How do you grip a surface where oily side chains, histidines and charged groups sit side by side, many of them on loops? Covering the oily parts releases water, but any polar group buried along the way needs a new hydrogen-bonding partner. That is the problem posed by this site on a HIT family hydrolase from Bacillales, and the binder facing it is a 73-residue helical miniprotein. All structures and binding changes here are a computational model's predictions, not laboratory observations.

Target sequence: MEQQCLGCSLAQSKLPVHKIYENDYISCFLDHDPYNEGHVLILPKAHIVEFDTMDEDTTKAVMDATKLISRAVKLAYQPDGITVCQNGGTFNELTHYHMHVVPRYEGDDFADFYNDVPLENDELKQKLPETAKVLSKVVEDITYNIR

Starting binder: GINRDLSGFTVEEVKELVREELARLRGSGMDVDEVLNEVLTPEVIKYYKSIDENEAIDLYWWIFRQIKELVRQ

This is the structural model for those sequences.
Amino acid sequence: MEQQCLGCSLAQSKLPVHKIYENDYISCFLDHDPYNEGHVLILPKAHIVEFDTMDEDTTKAVMDATKLISRAVKLAYQPDGITVCQNGGTFNELTHYHMHVVPRYEGDDFADFYNDVPLENDELKQKLPETAKVLSKVVEDITYNIR
Amino acid sequence: GINRDLSGFTVEEVKELVREELARLRGSGMDVDEVLNEVLTPEVIKYYKSIDENEAIDLYWWIFRQIKELVRQ
């Protein structure tokens, strides 16, 4: 029986996610415990744990998706800034590599992002289906215009 | 493992089945992914597809957190 990590299952659509975008290399979906509305995760579909082991084609796909999602988040939410980050080693709770794209606003206490307890913002969690619809549409518009 | 038909089960009933399965797996020496594969049987996956998507997402993240706690012990 083939063993599979949670990150693989999410990236390969074997478990439900609030999906924004995907291609042959990567899947982009909302963080289930978001810091702010529009907090997106970008995962390779291949099982990759550490960033520095990633092959060139996947690295390009992750970075291209990061740029696309950052643009979509800016268009949708006009944040004061965007944090793009990844955690490795024991700080990667999922084990499977993923890039965070996090909209940020003046006055936010971003230290909460690095706490190892759930944020559990019920309002943002309840909005996830709608957030996914909004961002999916923005991404579709961007990618249609650059076909 | 959880090999019965879960049609009509509430999320709380499924959580209880998961707690029972995790109790059975305590001390097995399995890592998070091995435990996850033991818990996410075809029957549990079928259950996810039969309920509201937000509930399904909350449920499998709840399961994942329980597994991480088990493995830390």

At the start, the binder's fourth helix supplies most of the interface. Its Y60, W61 and F64 cover the target's leucines L6, L10, L15 and L94, while its E53, N54 and I57 meet the target loop running from P16 to H18. Each candidate mutates the best design so far, the incumbent, and its mutations carry forward only if it takes the incumbent's place.

Does D31Q/Y60R/F64D reduce the binder's affinity for the target?

Result: Yes, predicted affinity decreases. Two aromatic residues on helix 4 become charged. R60 still reaches target L6 and L15, but gives up L10 and P16 and moves its hydrogen bond from the backbone of P16 to that of Q4. D64 keeps target L6 and loses L94, and the whole binder shifts. Charges probably suit these leucines poorly, though no single mutation can be blamed. Binder position 31, on a loop, makes no lasting contact either way.

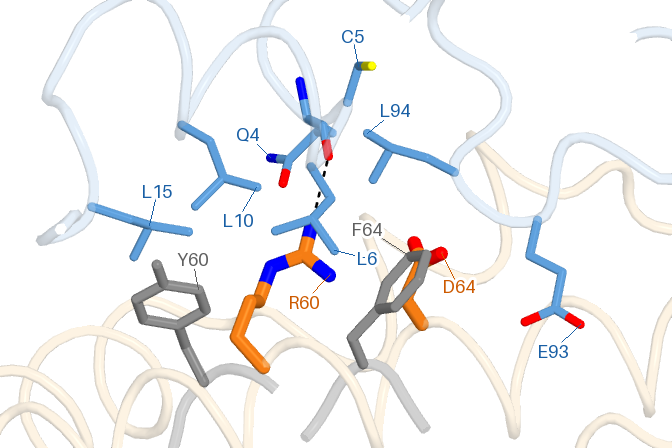
Y60R and F64D, with old side chains in gray, new ones in orange, and target residues including Q4, L6, L15 and L94 in blue. Dashes in these pictures mark polar contacts in a single prediction; some don't hold up in repeat predictions, and the text doesn't count them.

Is binding to the target diminished in the F64L variant?

Result: Yes, it is predicted to be greatly diminished. The binder's F64 lies against target L6 and L94, and with leucine there the model cannot place the binder reliably. Since leucine is also hydrophobic, the ring's size or flat shape seems to matter.

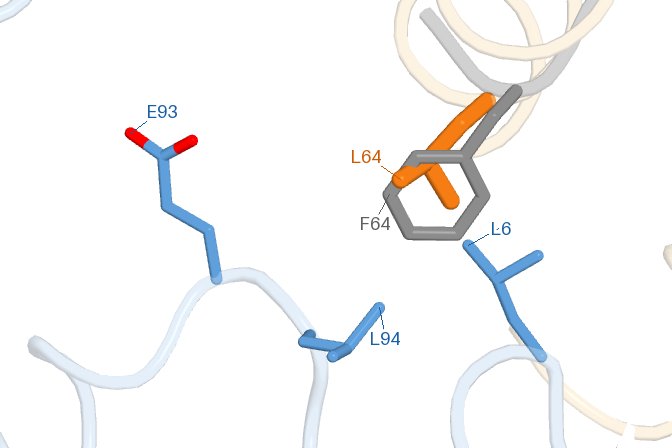
F64L beside target L6, E93 and L94.

Is binding to the target enhanced by E53Q?

Result: Yes, predicted binding is enhanced, and this candidate becomes the incumbent. On helix 4, E53 touches only target P16. Glutamine keeps that contact, adds H18 and hydrogen-bonds to the backbone of V17. Its amide can donate a hydrogen bond, which a carboxylate cannot, and that may be why it suits this loop. Nearby, binder N54 trades target P129 for a hydrogen bond to the K125 backbone, and binder I57 gains target H32.

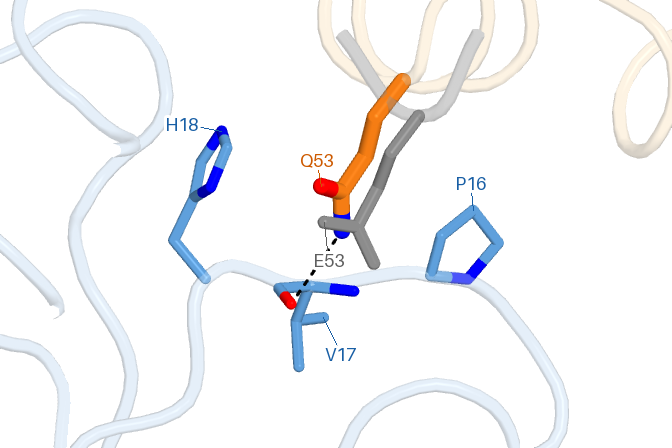
E53Q with target P16, V17 and H18.

Is I57N/W61S/R65M a better binder, a worse binder, or equivalent?

Result: A far worse binder, by prediction. In the incumbent, I57 rests against target P16, H18 and H32, while W61 covers target L6 and L94 and hydrogen-bonds to H32. Binder R65 only grazes that histidine. The candidate has no dependable bound structure, but replacing two hydrophobic side chains with polar ones plausibly strips helix 4 of much of its packing.

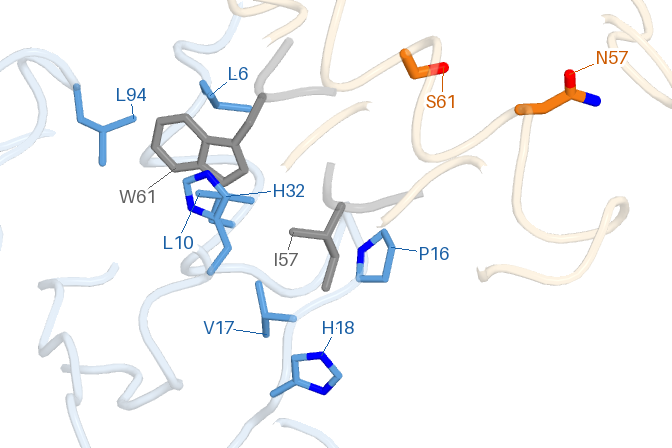
W61S and I57N, laid onto the incumbent's pose, near target L6, P16, H18, H32 and L94.

Weaker or stronger: the binder with L36A/N37W/W61L?

Result: Much weaker in the model, with no clear binding position. On helix 2, alanine shortens L36, which touches target C5 and L6, and tryptophan adds bulk where N37 just brushes target Q3 and Q4. Leucine at binder position 61 offers neither the indole's broad face nor its hydrogen bond to target H32. Any of these could contribute.

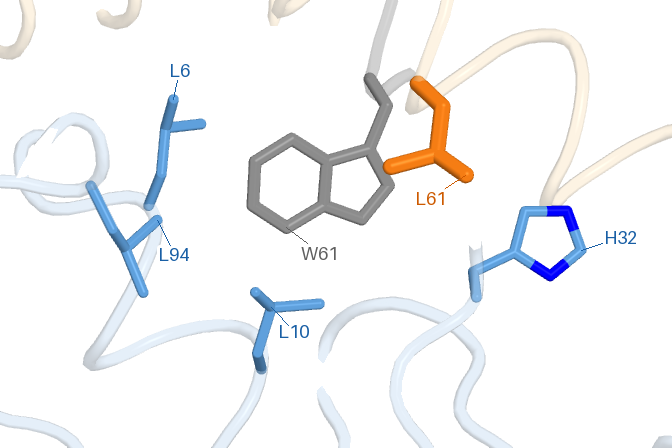
W61L among target L6, L10, H32 and L94.

Does Y60F reduce the binder's affinity for the target?

Result: Yes, computed affinity drops sharply. The binder's Y60 nestles among target L6, L10, L15 and P16 and hydrogen-bonds to the P16 backbone. Phenylalanine, lacking the hydroxyl, keeps only L6 and L15. The neighbors move too: binder Q53 loses target H18, and binder W61 swaps target L6 for L10. Whether the local losses or these wider changes matter is unclear.

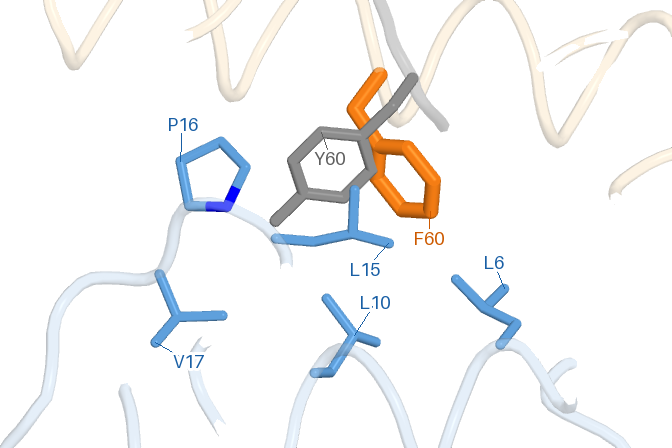
Y60F with target L6, L10, L15 and P16.

Is binding to the target diminished in the Y60L variant?

Result: No, predicted binding is about the same, so the incumbent stays. Like phenylalanine, leucine keeps only target L6 and L15, which means the missing hydrogen bond alone cannot account for Y60F. Binder L40 now reaches target L15 and might compensate, but the contacts do not really explain why the two substitutions fare so differently.

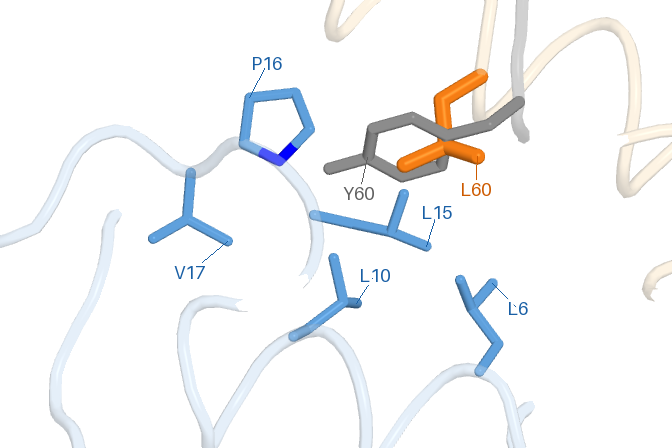
Y60L with target L6, L10, L15 and P16.

Is binding to the target enhanced by Y60W/W61H/F64W?

Result: No, it is predicted to be diminished. The binder's W60 reproduces the tyrosine's contacts, backbone hydrogen bond included. However, H61 holds only target H32, letting go of L6 and L94, and W64 also loses target L94. Uncovering that leucine is a plausible cost, and it shows that aromatic residues need not pack alike.

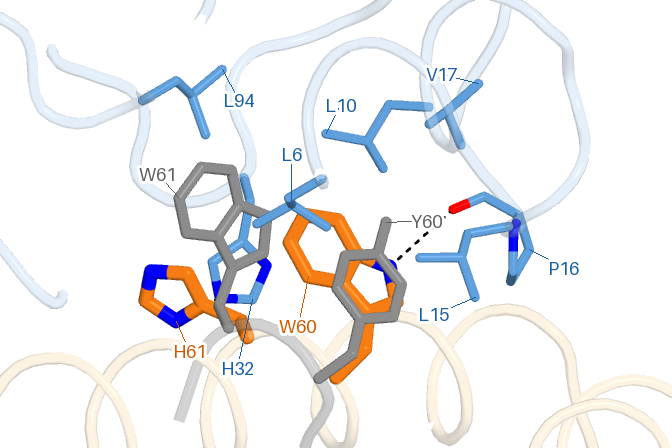
Y60W and W61H near target L6, L15, P16, H32 and L94.

How does D33V/N37L/F64I rate: better binder, worse binder, or equivalent?

Result: A much worse binder is predicted, with no convincing docked arrangement. On helix 2, D33 touches target C5 and N37 skims target Q3 and Q4, and both become hydrophobic. Isoleucine meanwhile removes the binder's ring from target L6 and L94. The F64L outcome makes that mutation a suspect, although it is not isolated here.

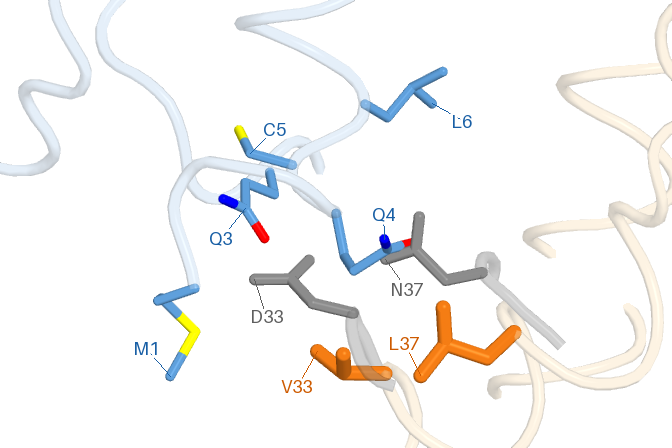
D33V and N37L beside target Q3, Q4, C5 and L6.

Weaker or stronger: the binder with I57S/D58Y/K68Y?

Result: Far weaker, according to the model, which finds no reliable complex. These helix 4 mutations remove three kinds of chemistry at once: the hydrocarbon of I57 against target P16, H18 and H32, the charge that pairs D58 with target K125, and the amine that links K68 to the backbone of target E93. Their costs cannot be separated.

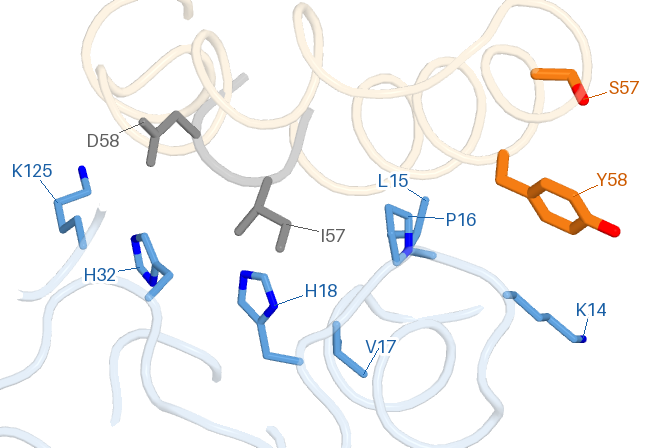
I57S and D58Y, overlaid on the incumbent's pose, with target P16, H18, H32 and K125.

Does I57V reduce the binder's affinity for the target?

Result: Yes, predicted affinity falls steeply. Valine is just one carbon smaller, yet it loses target P16 and H18 and retains only H32. A regained contact between binder N54 and target P129 does not make up the difference. Isoleucine's extra reach appears to let it span both sides of this spot.

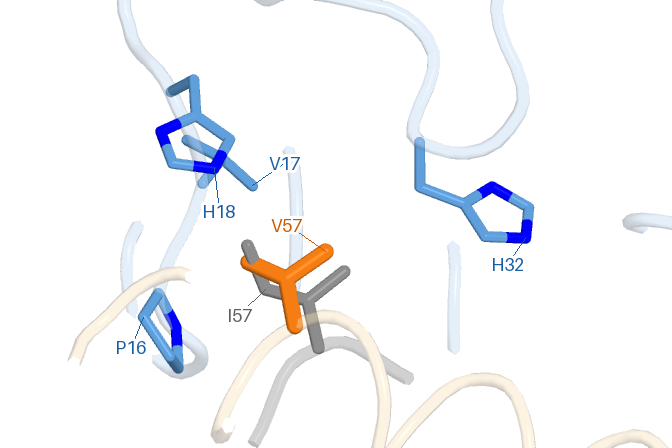
I57V with target P16, V17, H18 and H32.

Is binding to the target diminished in the E34D/D58T/R65K variant?

Result: Yes, modelled binding is severely diminished, and the binder's placement becomes uncertain. E34D and R65K preserve charge at the fringe, where the original residues hardly reach target Q3 and H32, respectively. D58T removes the carboxylate that forms a salt bridge with target K125, making it the likeliest cause, though an unproven one.

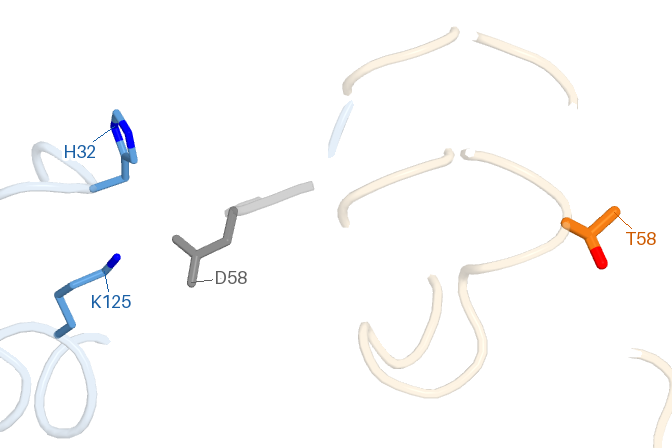
D58T, placed on the incumbent's pose, near target H32 and K125.

Is binding to the target enhanced by Y48W/N54E/F64I?

Result: No, predicted binding is greatly diminished, with no trustworthy structure to inspect. Tryptophan enlarges helix 3's Y48, which lies on target L15 and P16. Glutamate puts a charge where binder N54 hydrogen-bonds to target H18 and the K125 backbone. Because the binder's F64 ring is also gone, this candidate says little about the other two mutations individually.

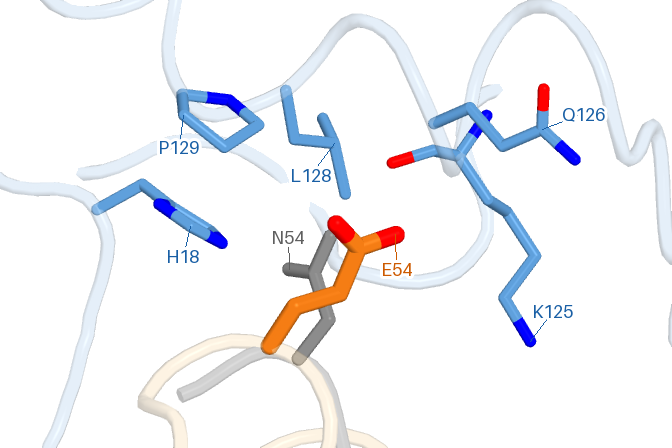
N54E among target H18, K125 and P129.

Is L40A/K49M/D58E a better binder, a worse binder, or equivalent?

Result: A far better binder, by prediction, and the new incumbent, with E53Q retained. The longer E58 keeps the salt bridge to target K125, lies against that lysine and adds a hydrogen bond to target H32, while binder W61 loses its own bond to that histidine. On helix 3, M49 reaches target P16, where K49 had no lasting contact. Binder loop position 40 stays off the target before and after.

Further away, binder V32 and D33 engage target T95, the latter through a hydrogen bond, and binder I57 picks up target V17. A longer acid and more hydrophobic cover for the proline are both plausible gains, but the credit belongs to the three mutations together.

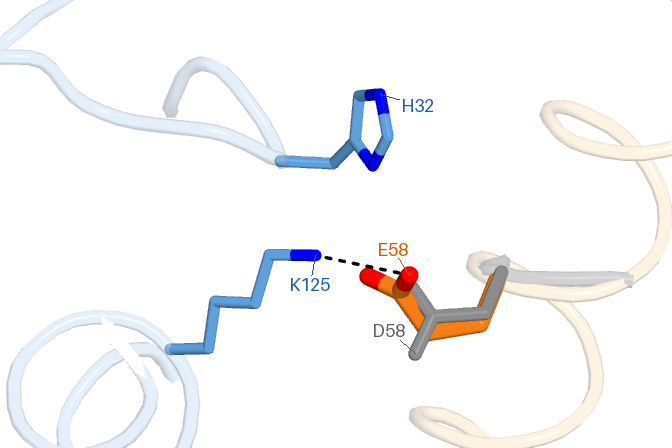
D58E with target H32 and K125.

Weaker or stronger: the binder with I45T/A56G/I57V?

Result: Much weaker, as computed. Where I57 touches target P16, V17, H18 and H32, valine keeps only P16. Binder position 45, on helix 3, has no steady contact, and A56G loses just a glancing one with target P16. Those two mutations could still unsettle the binder's own fold, since glycine in particular tends to destabilize helices.

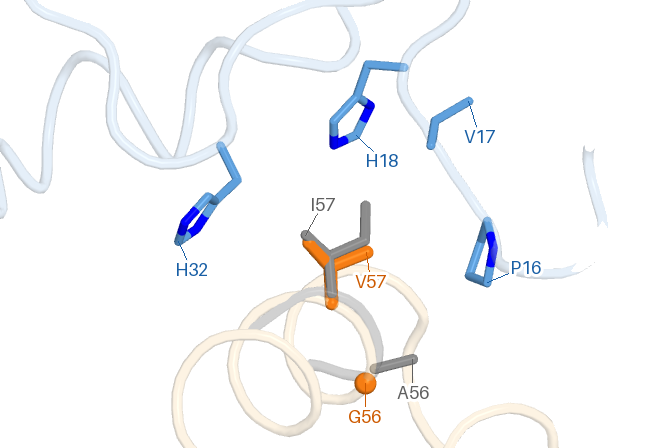
I57V and A56G near target P16, V17, H18 and H32.

Does D33Y reduce the binder's affinity for the target?

Result: Yes, a large decrease is predicted. In this incumbent, helix 2's D33 touches target Q3, C5 and T95 and hydrogen-bonds to the threonine. Tyrosine lies against Q4 and C5 instead, and binder V32 loses target T95 as well. The bulky ring seems to cost helix 2 that foothold, and a new salt bridge from binder R65 to target E93 does not rescue it.

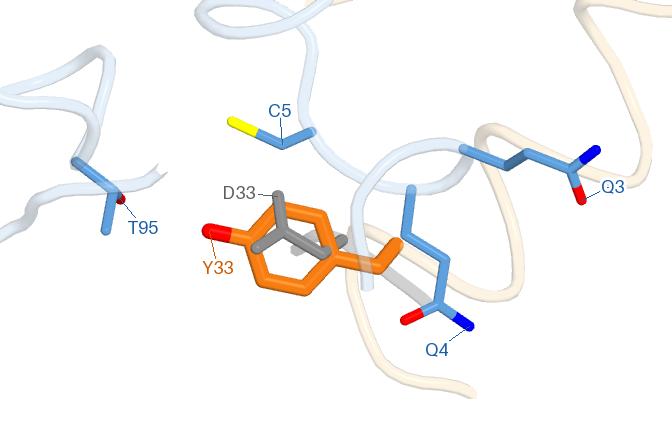
D33Y beside target Q3, Q4, C5 and T95.

Is binding diminished when I57V alone is made in the present incumbent?

Result: Yes, predicted binding is diminished. Valine holds target H32 but loses P16, V17 and H18, although binder Q53 gains a hydrogen bond to target H18. The penalty is milder than in the earlier incumbent, yet both cases suggest that valine is too short. It is also milder than with I45T and A56G added, implying that this pair carries a cost of its own.

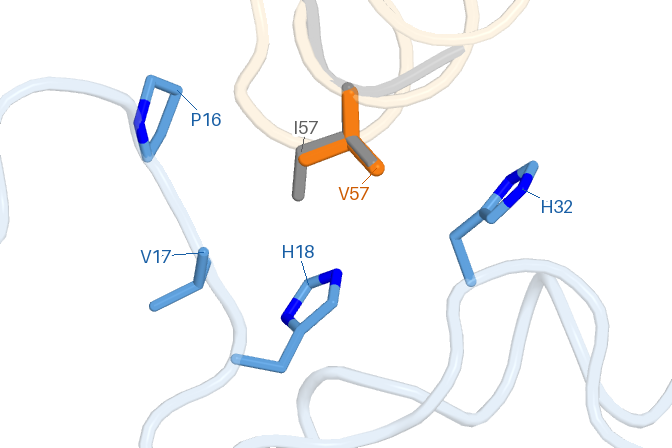
I57V beside target P16, V17, H18 and H32.

Is binding to the target enhanced by E34T/N37R/Y48F?

Result: No, the model has it diminished. F48 keeps the tyrosine's contact with target L15, so the visible losses lie on helix 2. There, T34 no longer brushes target Q3, and R37 exchanges contact with Q3 for a faint one with Q4. Binder V32 loses target T95, binder D33 loses its hydrogen bond to that threonine, and binder L36 leaves target C5. Peripheral mutations may be disturbing their better-connected neighbors.

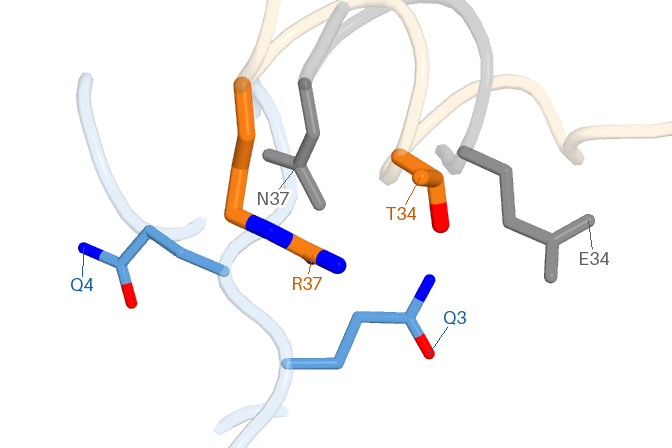
N37R and E34T near target Q3 and Q4.

How does E20A rate: better binder, worse binder, or equivalent?

Result: Roughly equivalent in predicted binding, and the incumbent stays. Position 20 sits on the binder's first helix, where neither glutamate nor alanine makes steady contact with the target. Binder E58 loses its packing against target K125 but keeps the salt bridge, at no apparent cost.

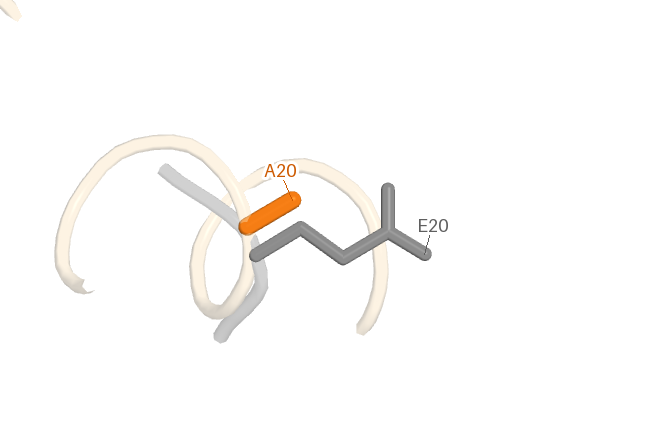
E20A, with no target residue close enough to draw.

The best design overall is therefore L40A/K49M/E53Q/D58E. It is predicted to bind far better than the starting binder, and its interface is modelled with confidence.

Final binder: GINRDLSGFTVEEVKELVREELARLRGSGMDVDEVLNEVATPEVIKYYMSIDQNEAIELYWWIFRQIKELVRQ

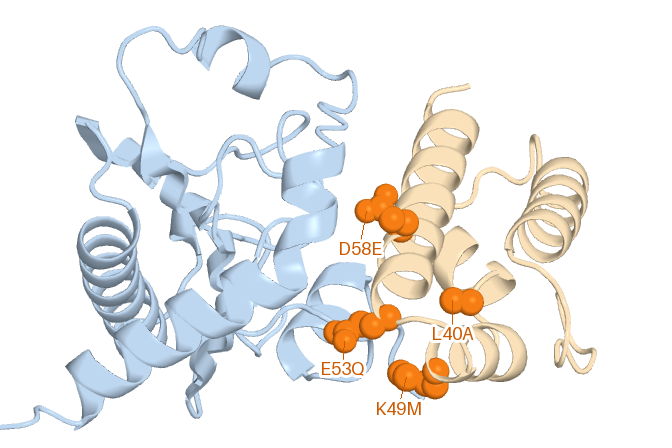
The final complex, with the target in pale blue, the binder in pale orange, and side chains that differ from the start as orange spheres.

What does this target want from a binder? The predictions favor a helix that lays large hydrophobic side chains over its leucines. Binder F64 and W61 cover target L6 and L94, and every candidate replacing either fares worse, although W61 is never changed alone. At binder position 60, tyrosine and leucine perform about equally while phenylalanine does badly, so resemblance is a poor guide. Binder position 57 favors the full reach of isoleucine, bridging the target's P16 to H18 loop and H32.

Around that core, the predictions favor polar groups matched to specific partners. The clearest case is glutamine at binder position 53, bonding to the backbone of target V17. Glutamate at 58, facing target H32 and K125, and methionine at 49, over target P16, are favored as a package with L40A. Aspartate at 33 ties helix 2 to target T95, and the best design also retains the hydrogen bonds from binder N54 to target H18 and from binder K68 to the backbone of target E93.

The same predictions argue against putting charges on the leucine patch, shrinking binder positions 57, 61 or 64, neutralizing the acid at 58, or placing a bulky ring at 33. They also advise care with conservative swaps, since removing a single carbon or hydroxyl can be enough to cut predicted binding sharply.